# Shaping a minibinder for a Halorientalis DUF7344 protein

The starting design is a 77-residue helical minibinder that rests its second and third helices against a DUF7344 domain-containing protein from Halorientalis.

Target: MGTNRAVVTPPIDDVFELLSNDCRRRVCLFLRRAGVEVATLEDLVEALAPDESDAERERLAINLHHRHLPKLDEAGIVDYDPRSNTARYWGQPTVEKWAEHVDAVDDGPQAES

Starting design: SIDKMEKLVDKMDKLADTIKRKKVRKFFKKSIKKLRKKVKDARDGDDDARKQLLQLIEDFLDMIMEFIAEQAEQQSQ

Co-folded model of the target and the binder:
Amino acid sequence: MGTNRAVVTPPIDDVFELLSNDCRRRVCLFLRRAGVEVATLEDLVEALAPDESDAERERLAINLHHRHLPKLDEAGIVDYDPRSNTARYWGQPTVEKWAEHVDAVDDGPQAES
Amino acid sequence: SIDKMEKLVDKMDKLADTIKRKKVRKFFKKSIKKLRKKVKDARDGDDDARKQLLQLIEDFLDMIMEFIAEQAEQQSQ
């Protein structure tokens, strides 16, 4: 009994809203490209902000911990344990494909011109 | 081929206007603005750069069309 909504699949526009944030896109792309199944918050900060000041890295860590990793967890992209600051990457082929397309538009090769 | 790319970007822009969620629409508009700049810059680029840009535009257009089709199926307003 109680089978009215046995399975709920997140709407595709929620997936795109997830990817609209640059930080969340970069997390997904890093985890996919590096082939990393598990990463700590510190690993992510180092990957995303290796040359930033301590203050900027701390701000990124706060935003990842309190906002971005929980949103990725809610979407099923990662399993984030906020007590151990550890994220397990599950991935999603559609999310990864679309993150790659957006990344190509935003940055592309580092060469200027 | 520059004219083709400009027309494809214009098509993307019109398709993005049909997106109901403001945050997603704004996201696509931001990317479309970047693509317009790349097309403008490609006027002085070589043929390989233009070919690569065209492929990027076509891939991005396909992504927008996939999203719009899915939006229509999951939600109507």

The binder meets two mostly helical stretches of the target, one from Pro11 to Ser20 and the other from Lys97 to Asp106. All structures and binding effects here are computed predictions, not experimental findings. Each round makes one mutation in the template, the best design so far.

## Round 1

How does Phe67→Tyr compare with the template in affinity? It is predicted to outperform it, and becomes the new template.

Phe67, in the binder's third helix, packs against target Ile12, Asp13 and Phe16. Tyrosine stays on Ile12 and Phe16 and hydrogen-bonds to Asp13, while binder Lys38 gains a hydrogen bond to the target's Val105 backbone. A ring with a hydroxyl tip probably suits a greasy patch bordered by an acid.

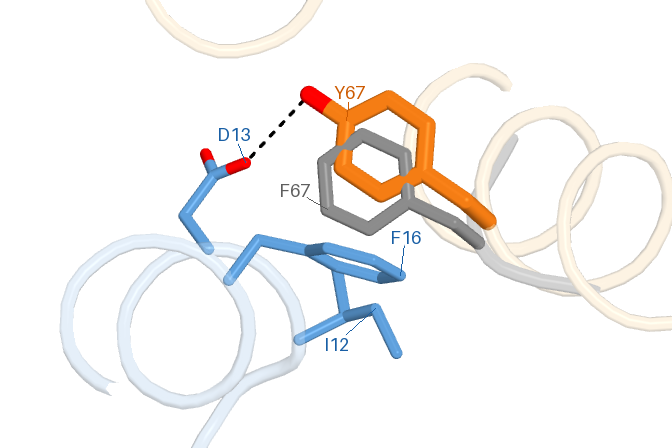
Phe67→Tyr by target Ile12, Asp13 and Phe16, with the old side chain gray, the new one orange and target residues blue. The close-ups each come from a single predicted structure, whose polar contacts are dashed; a bond that most other predictions lack is treated as absent in the text.

## Round 2

Is Asp41→Asn a tighter or a looser binder? Neither: predicted affinity is about the same, and the template stays.

Neither side chain at this second-helix position keeps steady contact with the target, so removing the charge seems to matter little.

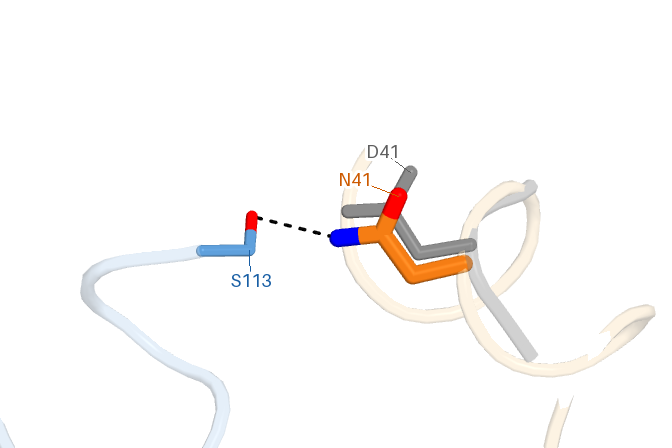
Asp41→Asn with target Ser113.

## Round 3

How does Phe60→Gln alter the interaction? The modelled interaction is enhanced, and the mutation is carried forward.

Phe60, in the third helix, lies against target His101, Val102 and Val105. Glutamine gives up the valines but both packs against His101 and hydrogen-bonds to it. Elsewhere, binder Phe27 reaches target Leu19, and binder Met63 leaves His101. The histidine may be better served by a slim polar partner than by a ring.

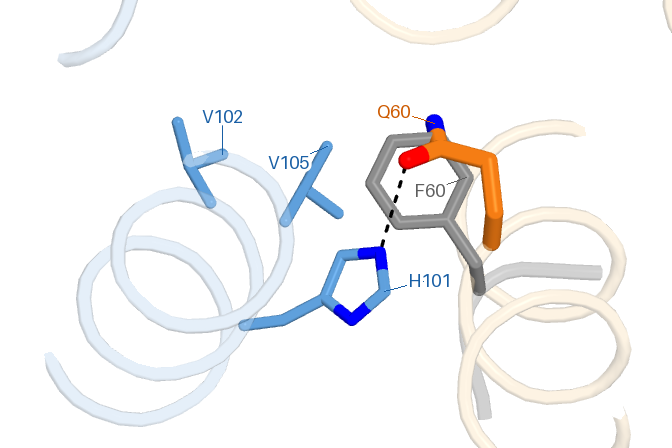
Phe60→Gln with target His101, Val102 and Val105.

## Round 4

Is Asp41→Asn bad news for the current template? It is predicted to be neither good nor bad, and is not kept.

Aspartate again has no steady partner, and asparagine only grazes target Gln110, apparently too lightly to matter.

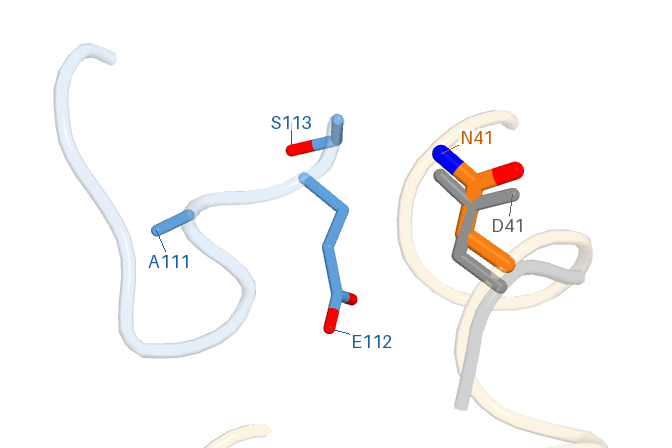
Asp41→Asn with target Ala111, Glu112 and Ser113.

## Round 5

Is Gln74→Asn worse at binding than the template? No, it is computed to be about equivalent, and the template stands.

Near the end of the binder's third helix, Gln74 now only brushes target Pro11, Ile12 and Asp13. The shorter asparagine has no lasting contact, but there seems to be little to lose.

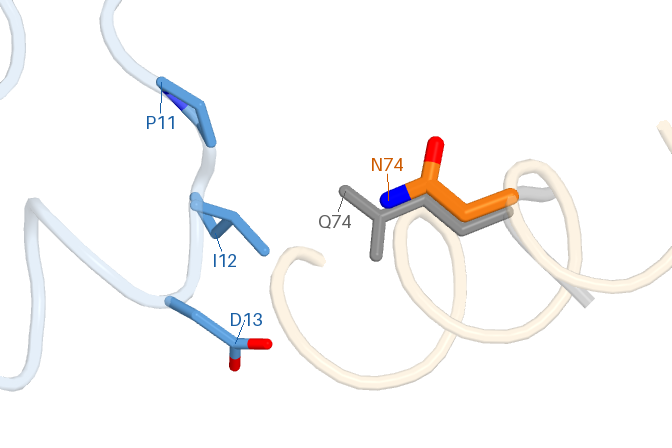
Gln74→Asn with target Pro11, Ile12 and Asp13.

## Round 6

How does Ala42→Met measure up to the template? It closely matches it in predicted affinity, so alanine stays.

Ala42, in the second helix, has no steady hold on the target, whereas methionine reaches target Pro109, Gln110 and Ala111. These lie in a loop near the chain's end, which may be too mobile to reward extra packing.

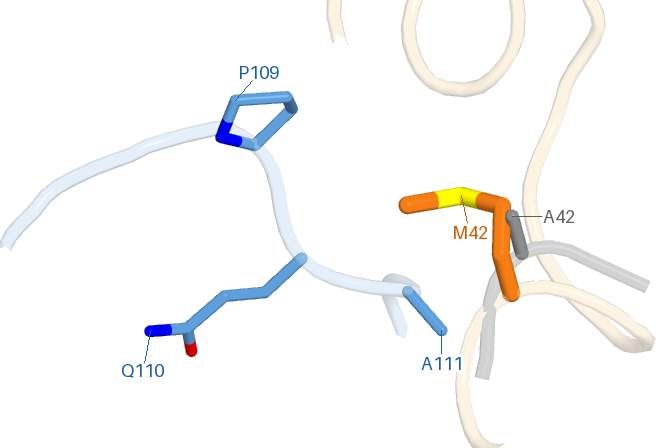
Ala42→Met with target Pro109, Gln110 and Ala111.

## Round 7

Does Gln52→Ile tighten or loosen binding? Neither, by prediction, and the template is unchanged.

Gln52, in the third helix, just skims target Pro109. Isoleucine finds no steady contact, so its hydrophobic surface presumably goes unused.

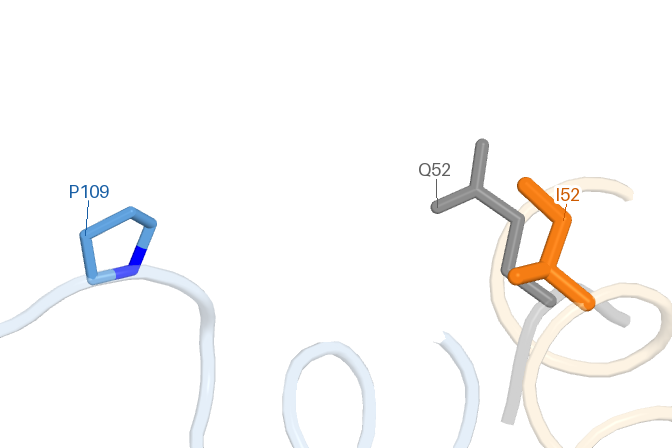
Gln52→Ile with target Pro109.

## Round 8

What does Leu56→Thr do to the interaction? The predicted interaction is greatly diminished, and leucine is retained.

Leu56, in the third helix, packs against target His101, Ala104 and Val105. With threonine, the binder cannot be placed reliably, so its contacts are unknown. A shorter, more polar side chain probably cannot cover this largely nonpolar surface.

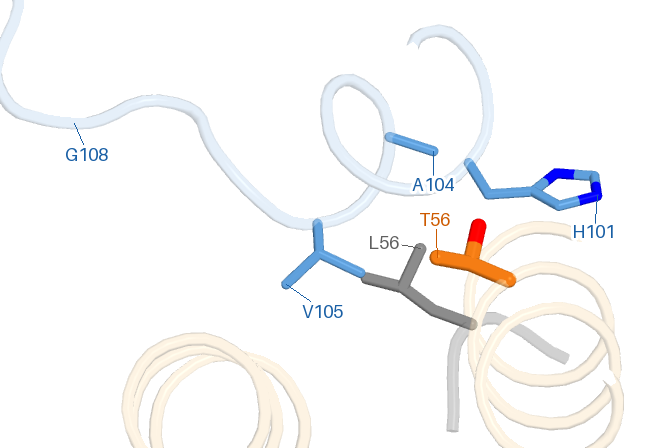
Leu56→Thr with target His101, Ala104, Val105 and Gly108.

## Round 9

Is Lys38→Gln bad news for binding? No, the prediction is good news, and this variant becomes the template.

Lys38, in the second helix, packs on target Val105 and hydrogen-bonds to its backbone. Glutamine keeps that bond but packs on target Pro109 instead. Binder Leu53 also reaches Pro109, while binder Lys34 stops packing on Val105. A shorter, neutral donor may let the target's loop settle against the binder.

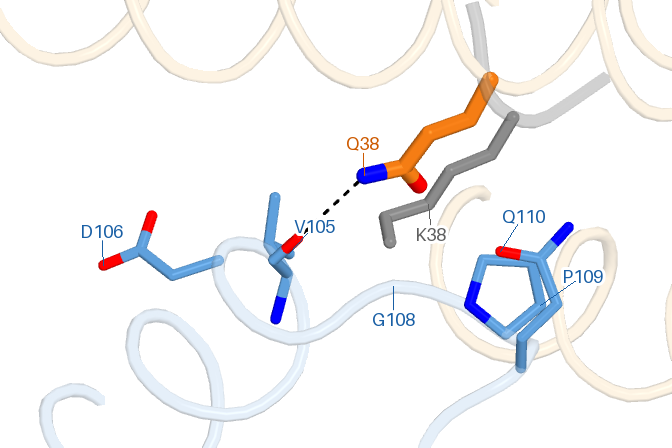
Lys38→Gln with target Val105, Asp106, Gly108, Pro109 and Gln110.

## Round 10

Does Gln60→Tyr bind worse than the template? Yes, it is predicted to be far worse, so glutamine remains.

Tyrosine loses the hydrogen bond to target His101 and packs on His101, Val102 and Val105, as phenylalanine did. Binder Lys34 and Leu56 regain Val105, and Met63 regains His101, but binder Phe27 loses target Leu19, and Gln38 and Gln52 lose Pro109. Both rings fare worse than glutamine, suggesting that bulk here shifts the binder unfavorably.

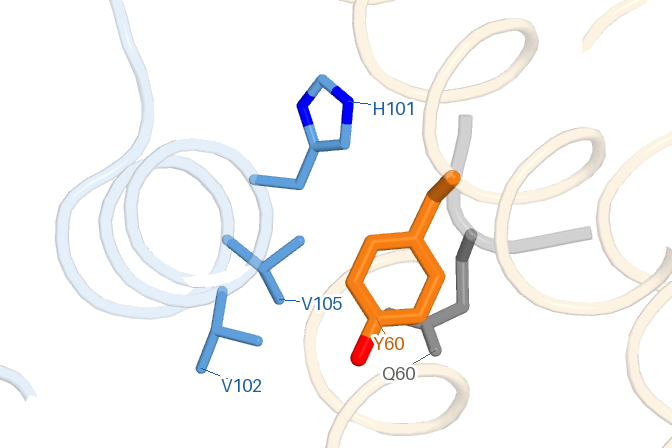
Gln60→Tyr with target His101, Val102 and Val105.

## Round 11

How does Ser31→Thr compare with the template? Its predicted affinity falls far short, and it is dropped.

Ser31, in the second helix, lightly touches target Val105. Threonine packs against it, as binder Lys34 and Leu56 now do too. However, binder Gln60 bonds to the backbone of target His101 instead of its side chain, Asp59 leaves His101, and Phe27 leaves target Leu19. The extra methyl group may wedge the surfaces out of register.

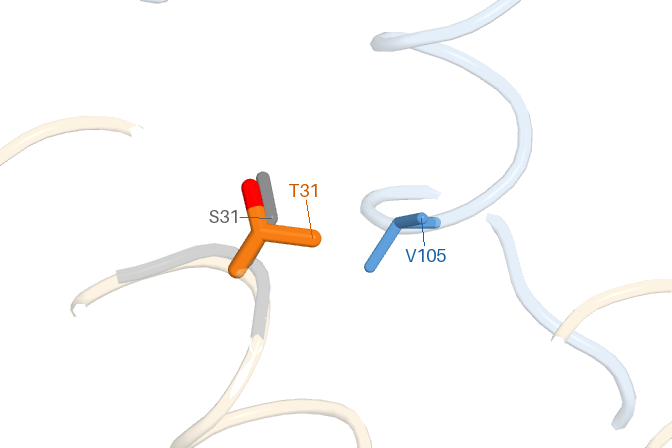
Ser31→Thr with target Val105.

## Round 12

Is Val24→Ile tighter or looser than the template? It is modelled as tighter, and takes over as the template.

Val24, early in the second helix, rests on target Phe16. Isoleucine keeps that contact and extends to target Asp13, while binder Gln74 gains a hydrogen bond to the target's Ile12 backbone. The added carbon likely fills spare room.

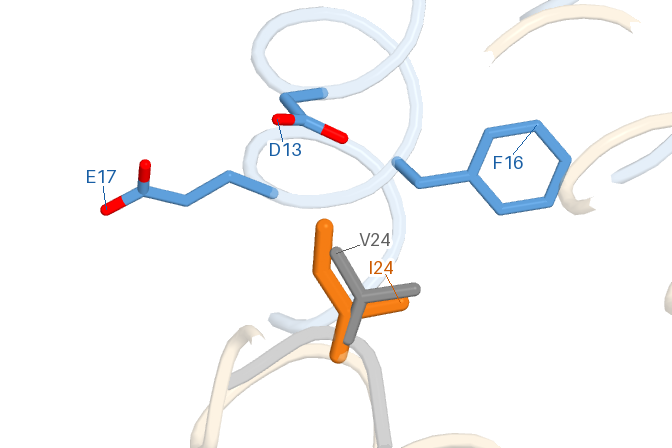
Val24→Ile with target Asp13, Phe16 and Glu17.

## Round 13

How does Leu35→Asn change the interaction? It is predicted to weaken it sharply, and is not adopted.

Leu35, in the second helix, packs against target Val105. The asparagine variant yields no trustworthy bound arrangement. An amide is probably a poor partner for valine, and it also favors helices less than leucine does.

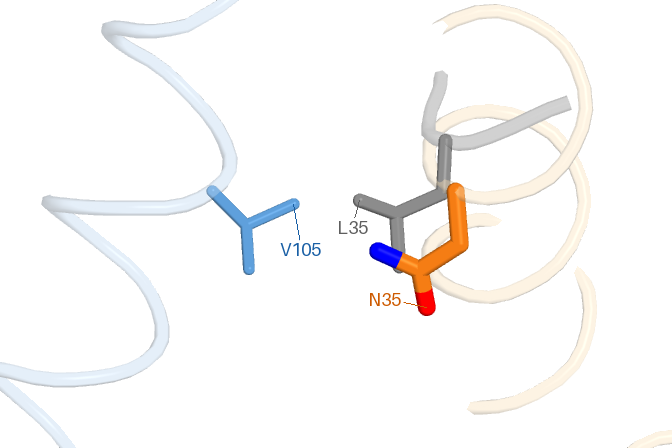
Leu35→Asn with target Val105.

## Round 14

Does Lys23→Arg spell trouble for binding? It is expected to neither help nor harm, so lysine stays.

Both side chains at this second-helix position pack on target Glu17 and form a salt bridge with it. Binder Gln71 gains a hydrogen bond to target Asp13, while binder Arg21 loses its bridge to Glu17. Either positive residue seems to serve.

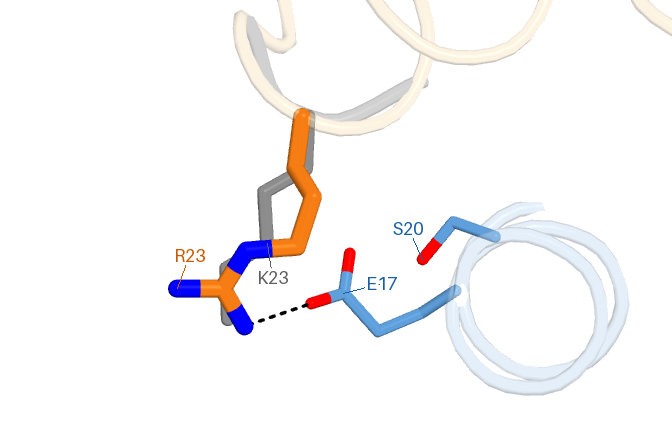
Lys23→Arg with target Glu17 and Ser20.

## Round 15

Is Phe27→Thr a poorer binder than the template? Yes, much poorer by prediction, and phenylalanine is kept.

From the second helix, Phe27 spans target Leu19, Ser20 and Val102, whereas threonine hardly reaches Ser20. Binder Asp59 also loses target His101, Met63 loses Val102, and Glu66 loses its hydrogen bond to Trp98. The large ring appears to tie both stretches of the target to the binder.

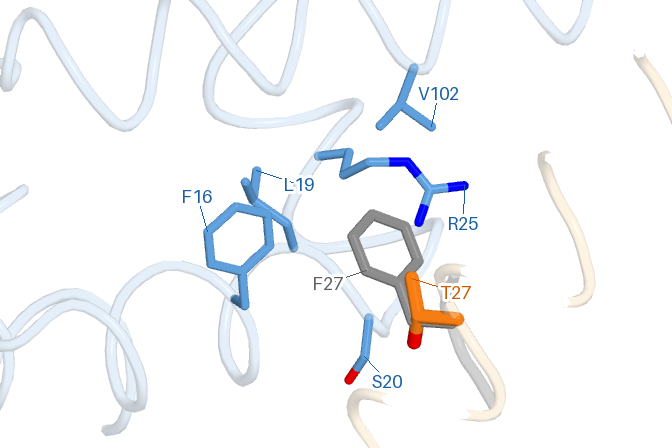
Phe27→Thr with target Phe16, Leu19, Ser20, Arg25 and Val102.

## Round 16

Where does Phe28→Arg stand against the template? It falls well short in computed affinity, and the template holds.

Phe28, in the second helix, packs against target Phe16. With arginine, no dependable pose emerges. The likely cost is replacing an aromatic contact with a charge in nonpolar surroundings.

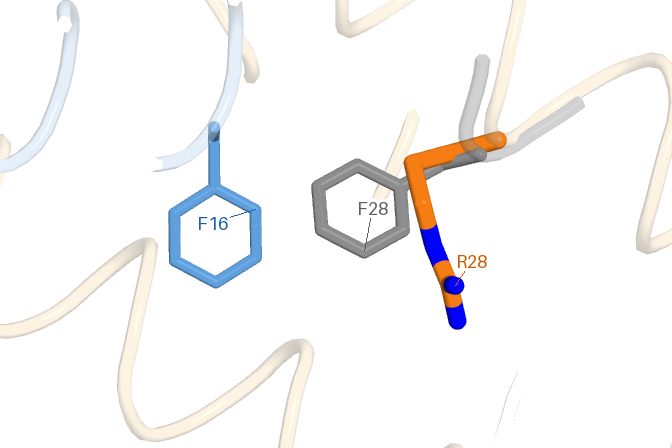
Phe28→Arg, laid onto the earlier design's pose, with target Phe16.

## Round 17

Does Phe28→Lys bind more tightly or more loosely? It is predicted to bind far more loosely, and is discarded.

Where binder Phe28 meets target Phe16, lysine also leaves the docking uncertain. Both results suggest that a flexible, positive side chain cannot stand in for this ring.

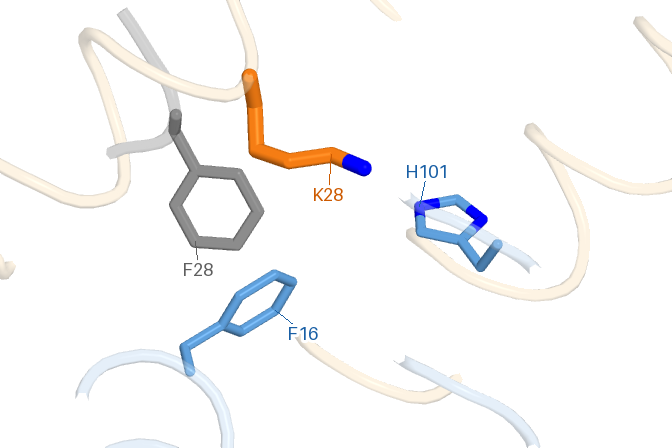
Phe28→Lys with target Phe16 and His101.

## What does this target want from a binder?

The best design carries Val24→Ile, Lys38→Gln, Phe60→Gln and Phe67→Tyr. It is predicted to bind far better than the starting design, with a confidently modelled interface.

Final design: SIDKMEKLVDKMDKLADTIKRKKIRKFFKKSIKKLRKQVKDARDGDDDARKQLLQLIEDQLDMIMEYIAEQAEQQSQ

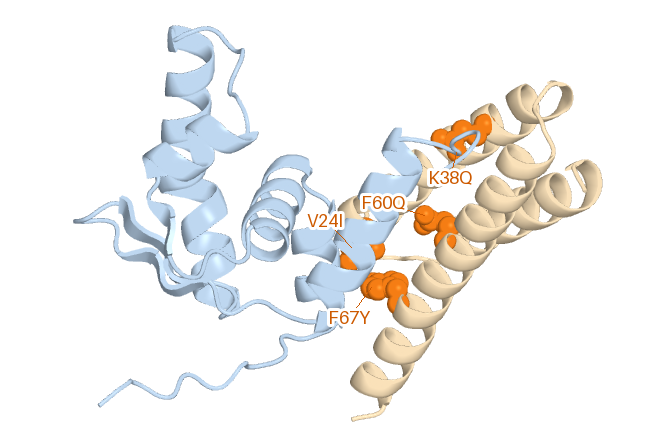
The final complex, with the target pale blue, the binder pale orange and side chains that differ from the start as orange spheres.

The predictions favor a hydrophobic center. Binder Ile24 and Phe28 meet target Phe16, binder Phe27 covers target Leu19, Ser20 and Val102, and binder Leu35 and Leu56 rest on target Val105 and Ala104. They also favor well-placed hydrogen bonds: binder Tyr67 to target Asp13, Gln60 to His101, and Gln38 to the Val105 backbone.

At the rim, binder position 23 takes either lysine or arginine opposite target Glu17. Binder Arg21, Lys34 and Glu66 also form salt bridges, though these positions go untested. The substitutions tried at binder positions 41, 42, 52 and 74 make little predicted difference.

The predictions argue against smaller polar residues at binder positions 27, 35 and 56, positive charge at 28, an aromatic ring at 60, and even the small step from serine to threonine at 31.